The target is an HPr family phosphocarrier protein from Bacillaceae.

Target sequence: MLISRVIVSLPRGLQSAKNTVDFVTIASSFASEITITYKDVTSRMEIMEIMDLNVKKGQEITIIANGTDEQKALYFLKGFLLGDKGLGDNYKKFNAC

Starting nanobody, numbered sequentially along the chain: QVQLVESGGGSVQPGGSLRLSCVVSGYIFNVSAVGWFRQVPGKGLEWVSGIRRSDGTTYYADSVKGRFTISQDNAKNTVYLQMNSLKPEDTAMYYCAAQAKLPGTKLNVLYWGKGTQVTVSS

A model of the two together, with the target as the first chain:
Amino acid sequence: MLISRVIVSLPRGLQSAKNTVDFVTIASSFASEITITYKDVTSRMEIMEIMDLNVKKGQEITIIANGTDEQKALYFLKGFLLGDKGLGDNYKKFNAC
Amino acid sequence: QVQLVESGGGSVQPGGSLRLSCVVSGYIFNVSAVGWFRQVPGKGLEWVSGIRRSDGTTYYADSVKGRFTISQDNAKNTVYLQMNSLKPEDTAMYYCAAQAKLPGTKLNVLYWGKGTQVTVSS
């Protein structure tokens, strides 16, 4: 089990339906169980649950990953949430390490 | 593979009510949640409400809490949005969406309806 904090830097944060669907889709590609916590509310990778959290751009969430690929899952999920301008370059750079 | 058909939109005065319906068909066994989104032309898609199919847990955006009620009739594969105390800012195209796992995968996707127009004229 790994736990990591990240600032959501995406335009409209996880208030955006597109951002939330993309986030859940990326999480679904990993074997690890993924949950997030925002203001003491824990959510699974369920689109309507995450939309209900109402996470704005600039707010911090905690990602919890538990499974065989938990480190890889956190790396990609954090990269996604940190912003679209450097997202591909950032996670490609870290992934190459 | 999952089809959604919205109905019940229309024009009402401020303070009025409408009830939207969303009929879900096709391969529905993997549908875990159904929700409503809305879009004003030139703006992003806004989430409105959702319901978990398995236990009926409901979720609402802050902007509609206390005014809108989501419900389901699983015998008819239909989800409803009762919209009360409507305001001009509720004017939008309302879309029903279903969260479903693709068969044989862990991947959750959204299936979308074509939308139904709600107009609240002051």

All structures and binding outcomes described here are computed predictions, and none has been measured.

Trial 1 mutates the starting nanobody, the initial baseline, from G to S at position 50 in CDR2. The modelled interface deteriorates sharply. G50 only grazes the target's M48, and with serine the nanobody cannot be placed reliably. Glycine has no side chain, so it may leave room for the methionine that even serine intrudes on.

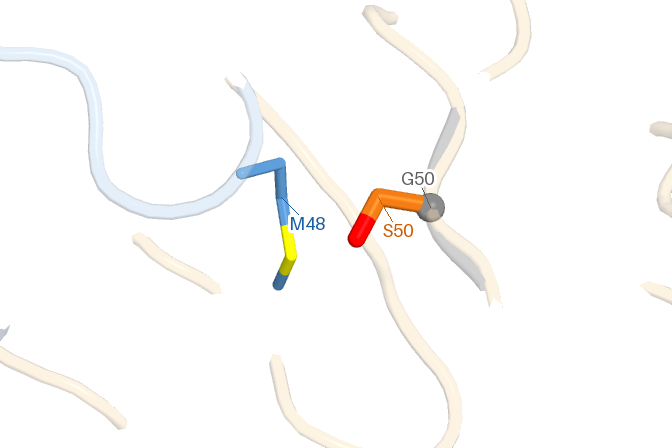
G to S at position 50, overlaid on the baseline pose near target M48, with the old residue gray, the new one orange and the target's blue. In every panel, a dashed line is a polar contact in that particular model; the text counts only contacts that most of the models share.

Trial 2 makes two CDR3 mutations, Q to D at position 99 and L to S at position 107, and ranks far lower than the baseline. The binder's Q99 hydrogen bonds to target E46 and to the backbone of target I47, which it also packs against, while L107 rests on target T25. The variant has no dependable pose. Shorter side chains could forfeit either set of contacts, and this trial cannot separate them.

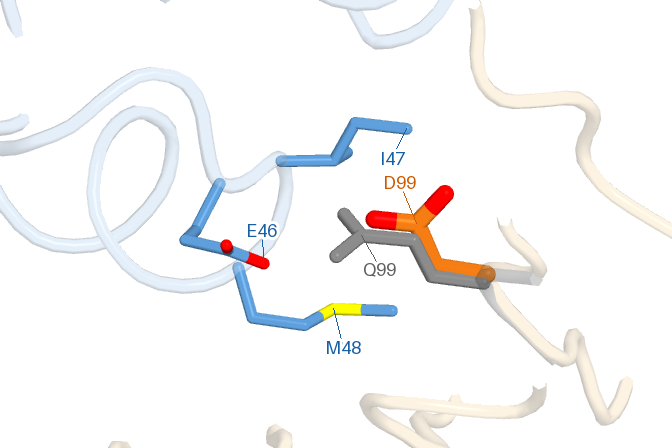
Q to D at position 99, overlaid on the baseline pose with target E46, I47 and M48.

Trial 3 pairs G to T at position 50 with L to M at position 110. Computed binding goes down steeply. In the baseline, L110 of CDR3 lies against the target's helical residues V21 and I47. No convincing complex emerges for the variant. Flexible methionine may fit that hydrophobic patch less well, but given trial 1, threonine crowding target M48 could be enough.

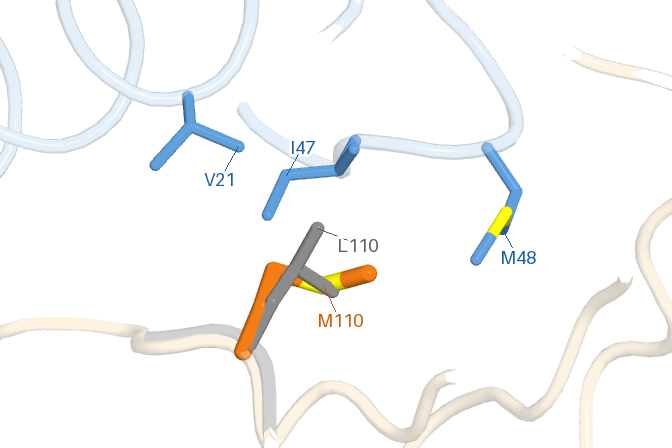
L to M at position 110, set on the baseline pose beside target V21, I47 and M48.

Trial 4, L to T at position 110, is predicted to destabilize the complex severely. Threonine is shorter and more polar than leucine, so it probably cannot cover target V21 and I47 as well. The variant's placement is too uncertain to show its contacts.

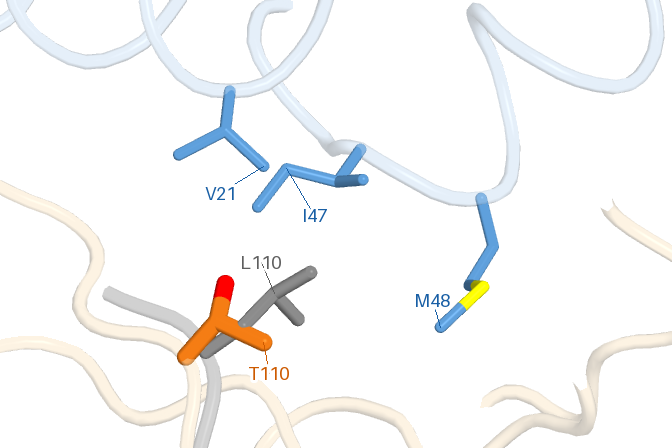
L to T at position 110, overlaid on the baseline pose with target V21, I47 and M48.

Trial 5 changes G to K at position 35 in CDR1, and the design ranks much lower. Like G50, the binder's G35 makes only glancing contact with target M48. Lysine would bring a long, charged side chain next to this hydrophobic residue, a plausible reason why no clear binding mode is found.

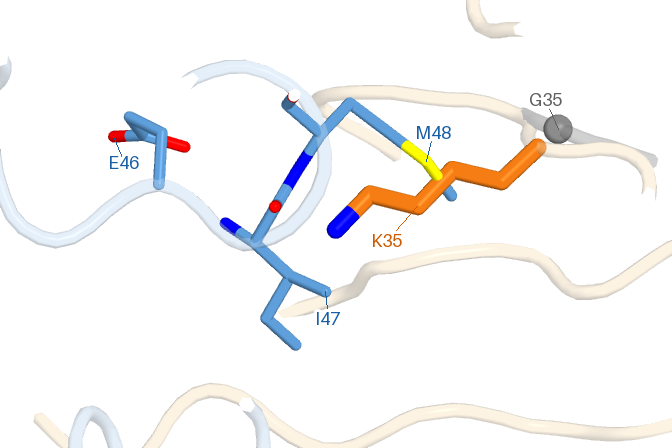
G to K at position 35, laid over the baseline pose near target E46, I47 and M48.

Trial 6 takes Q to D at position 99 alone. Computed binding again goes far down, so this mutation suffices for a loss like that of trial 2, and the effect of serine at 107 stays unknown. There is no reliable pose to inspect. Aspartate is one carbon shorter than glutamine and may fail to reach the backbone of target I47.

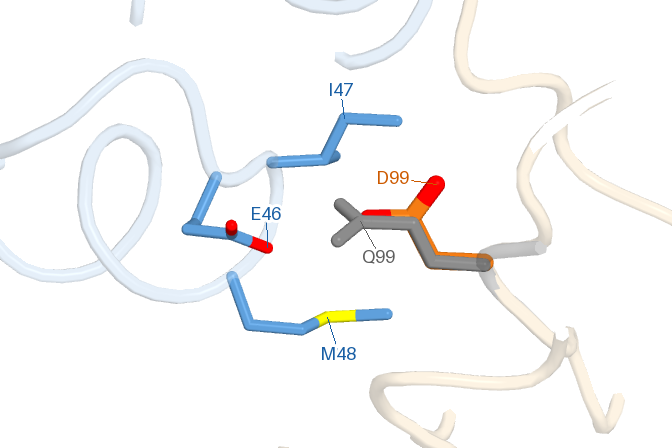
Q to D at position 99, superimposed on the baseline pose beside target E46, I47 and M48.

In trial 7, R to Q at position 52 in CDR2, the modelled interface deteriorates. The binder's R52 forms a salt bridge with target E49, although it sits near the positive charge of target R44. Glutamine keeps a hydrogen bond to E49, and elsewhere the binder's K106 loses its bond to the backbone of target S32. The salt bridge seems to be worth more than relief from the nearby like charge.

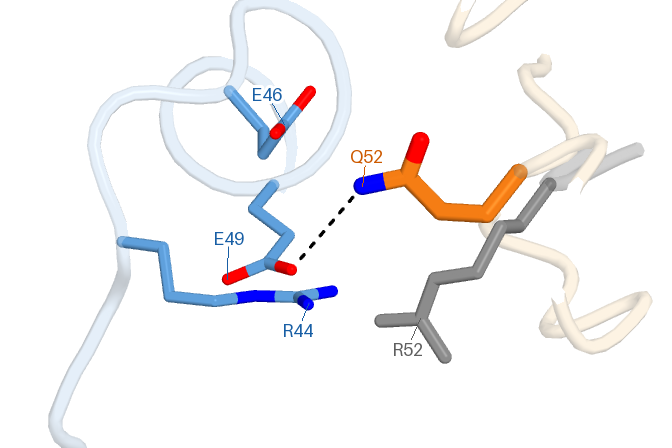
R to Q at position 52, with target R44, E46 and E49.

Trial 8 combines G to Y at position 35 with R to K at position 52 and ranks far below the baseline. The variant finds no settled position on the target. Lysine retains the charge that pairs with target E49, though with less reach, while tyrosine adds a large ring beside target M48. Crowding would agree with trial 5, but either mutation may contribute.

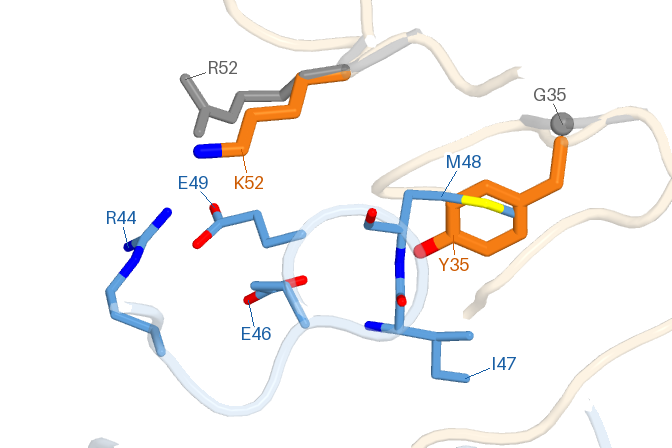
R to K at position 52 and G to Y at position 35, overlaid on the baseline pose with target R44, E46, I47, M48 and E49.

Trial 9 introduces A to V at position 97 and Q to N at position 99, both in CDR3. Together they are predicted to destabilize the complex greatly. The binder's A97 is another small residue brushing target M48, where branched valine may not fit. Asparagine keeps glutamine's amide but is as short as aspartate. Without a trustworthy pose, both explanations stay open.

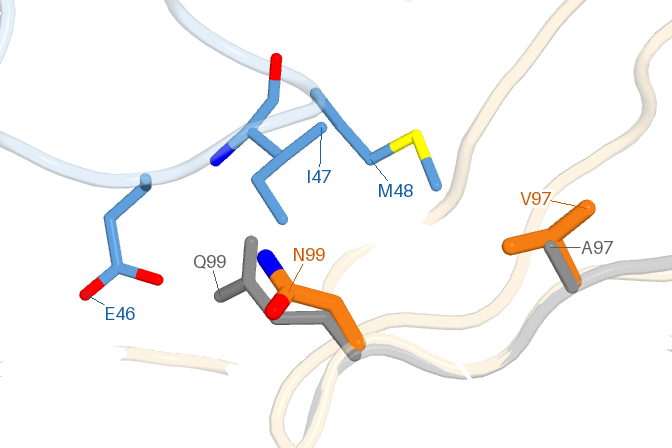
Q to N at position 99 and A to V at position 97, set on the baseline pose with target E46, I47 and M48.

Trial 10 joins G to Y at position 50 with K to N at position 106, and computed binding goes down heavily. In the baseline, K106 of CDR3 lies against target S28 and hydrogen bonds to the backbone of the target loop at F30, A31 and S32. Asparagine may be too short for this, and tyrosine adds bulk where even serine fares badly. The variant cannot be positioned with confidence, and the starting design remains the baseline.

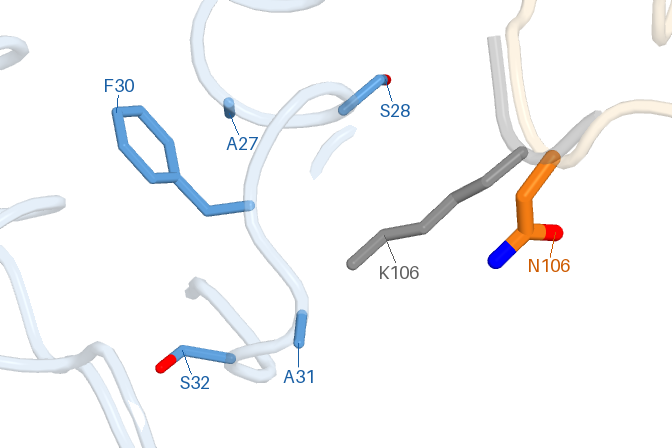
K to N at position 106, laid over the baseline pose with target A27, S28, F30, A31 and S32.

Trial 11 mutates Q to E at position 99. The modelled interface improves. Glutamate gives up the hydrogen bond to target E46, but packs against E46 and I47 and bonds to the target backbone at M48 as well as I47. The binder's A33 also comes to rest on M48. A carboxylate is a good acceptor for backbone NH groups, which may outweigh repulsion from E46. Since aspartate has the same charge and fares badly, length appears essential. This variant becomes the baseline.

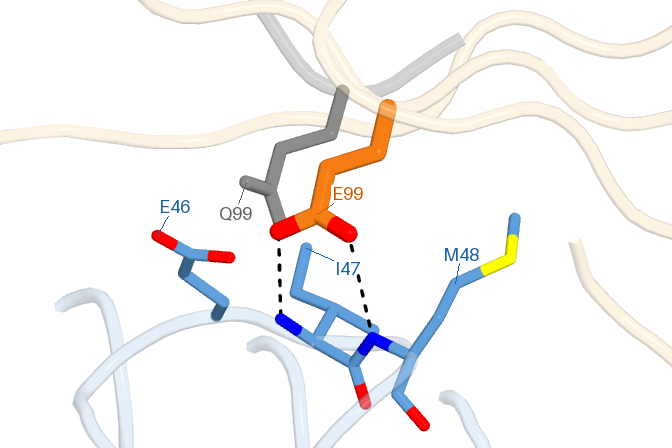
Q to E at position 99, with target E46, I47 and M48.

Trial 12 adds R to Y at position 52 and K to N at position 106, and ranks far lower than the new baseline. Tyrosine hydrogen bonds to target R44 in place of the salt bridge to target E49. Asparagine merely skims target S28 and lacks lysine's bonds to the target backbone at F30 and S32. Both mutations remove a long, positive side chain, and their shares of the loss cannot be told apart.

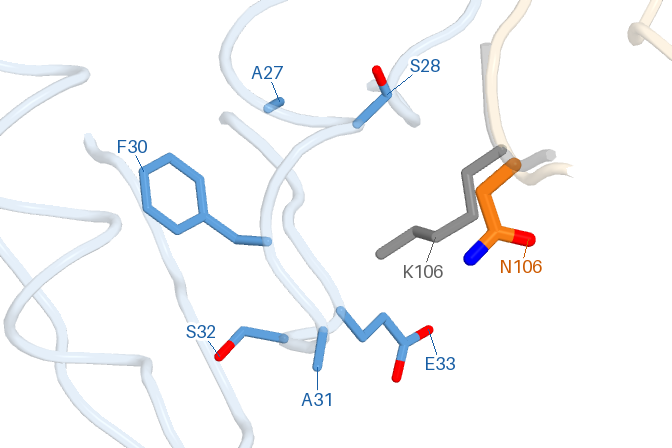
K to N at position 106, with target A27, S28, F30, A31, S32 and E33.

Trial 13 makes A to V at position 33 in CDR1 and N to R at position 108 in CDR3. Computed binding goes up. Valine packs against target M48, as alanine does. Where N108 only brushes the target, arginine lies along its V24, E46 and I47 and forms a salt bridge with E46.

Elsewhere, the binder's R52 gains a salt bridge to the same glutamate, and its W47 and the backbone of its Y60 hydrogen bond to target D52, while L107 leaves target S28. Arginine's long stem and charged tip plausibly suit this partly hydrophobic, partly acidic patch, but neither mutation is tested alone. Both join E99 in the baseline.

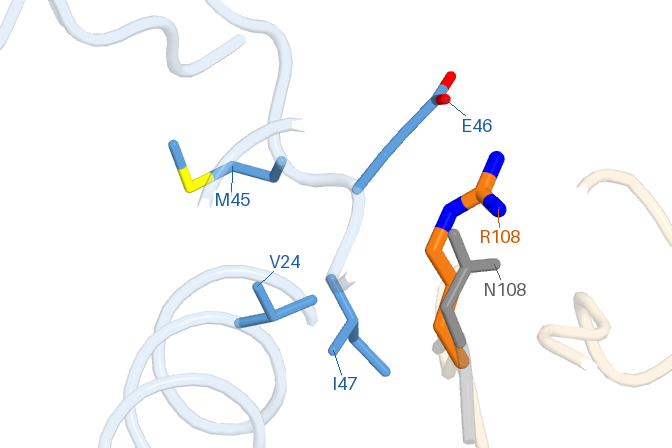
N to R at position 108, with target V24, M45, E46 and I47.

Trial 14, Y to H at position 59 in CDR2 with R to V at position 108, is predicted to destabilize the complex. Histidine keeps tyrosine's packing against target D52 and adds a hydrogen bond to it. Valine contacts target V24 and S28, and its backbone bonds to target T25 and S28, but the salt bridge to E46 is gone.

The binder's K106 and L107 gain contacts with target A31 and S29, respectively. However, its L45 and W47 lose their hydrogen bonds to target R12 and D52, and R52 loses its bridge to target E49. The new contacts apparently do not repay these losses.

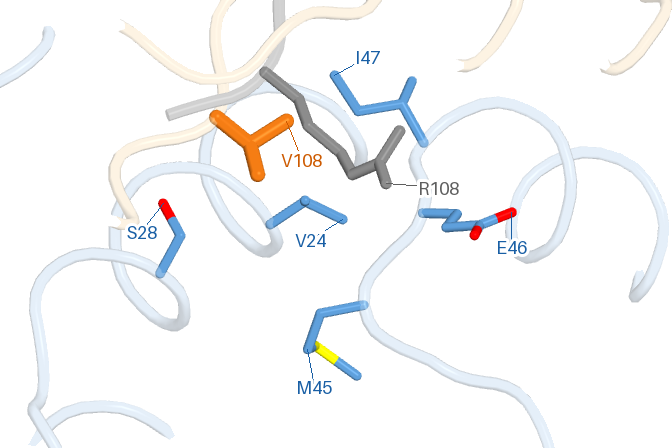
R to V at position 108, with target V24, S28, M45, E46 and I47.

Trial 15 changes A to M at position 98 in CDR3, and the variant ranks lower. Either residue makes only marginal contact with target M48, so the contacts do not explain the drop.

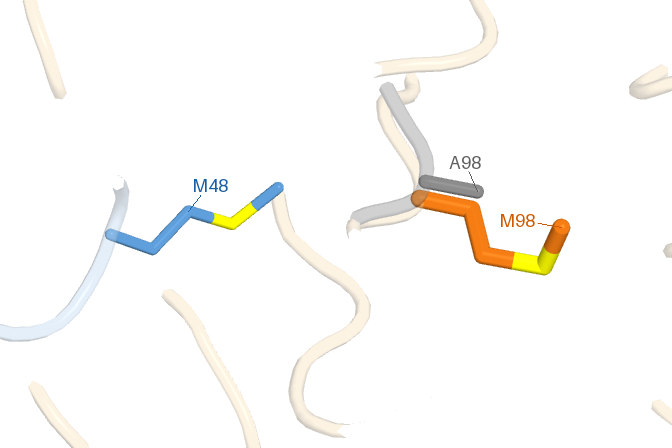
A to M at position 98, with target M48.

With G to A at position 35 and Y to F at position 59 in trial 16, the modelled interface deteriorates. Phenylalanine still lies against target D52. Alanine now packs against target M48, as do the binder's F37 and E99. Meanwhile the binder's W47 loses its packing with M48 and its hydrogen bond to D52, and R52 loses its bridge to target E46. An added methyl group may shift how the methionine sits, though the missing tyrosine hydroxyl could also matter.

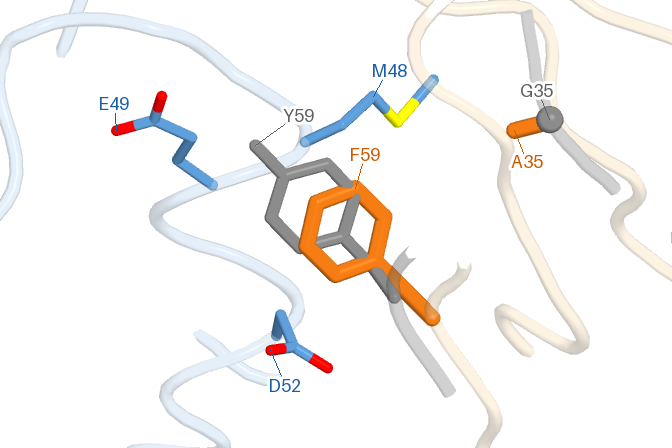
Y to F at position 59 and G to A at position 35, with target M48, E49 and D52.

Trial 17 combines R to I at position 52 with V to I at position 109 in CDR3. Computed binding goes down sharply. The baseline's R52 bridges to target E46 and E49, whereas V109 hardly meets target I47. No reliable pose results. Isoleucine cannot pair with the glutamates, a likely cost given trial 7, but an effect at 109 is not excluded.

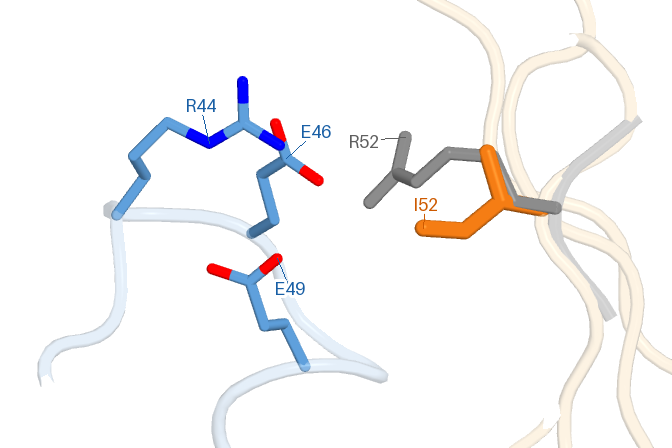
R to I at position 52, overlaid on the baseline pose with target R44, E46 and E49.

The best design is that of trial 13, which ranks far higher than the start. It carries A to V at position 33, Q to E at position 99 and N to R at position 108.

Final sequence: QVQLVESGGGSVQPGGSLRLSCVVSGYIFNVSVVGWFRQVPGKGLEWVSGIRRSDGTTYYADSVKGRFTISQDNAKNTVYLQMNSLKPEDTAMYYCAAEAKLPGTKLRVLYWGKGTQVTVSS

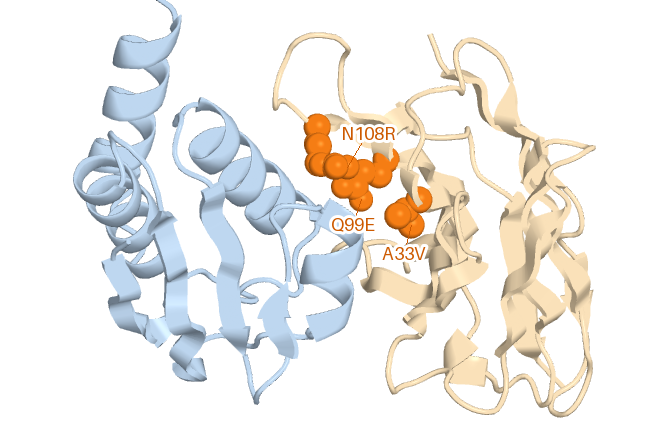
The whole final complex, with the target pale blue, the binder pale orange and side chains that differ from the start as orange spheres.

The predictions favor a binder that covers the target's hydrophobic I47, M48 and M51 without crowding them. The binder's V33 and W47 meet M48, its F37 and W47 meet M51, and leucine at 110 covers target V21 and I47. Nearby positions are best kept small, with glycine at 35 and 50 and alanine at 98 and, less certainly, 97.

Around this core, the predictions favor long, charged side chains. Glutamate at 99 reaches the target backbone at I47 and M48, and arginines at 52 and 108 complement the acidic patch of target E46 and E49. Lysine at 106 reaches the target loop at F30 and S32, while L107 and Y59 rest on target T25 and D52. The evidence for positions 33, 59, 106, 107 and 108 comes only from contacts and paired mutations, and F37 and W47 are never varied. The changes to avoid are added bulk at the glycines, a shorter side chain at 99, a small polar residue at 110 and loss of the positive charge at 52.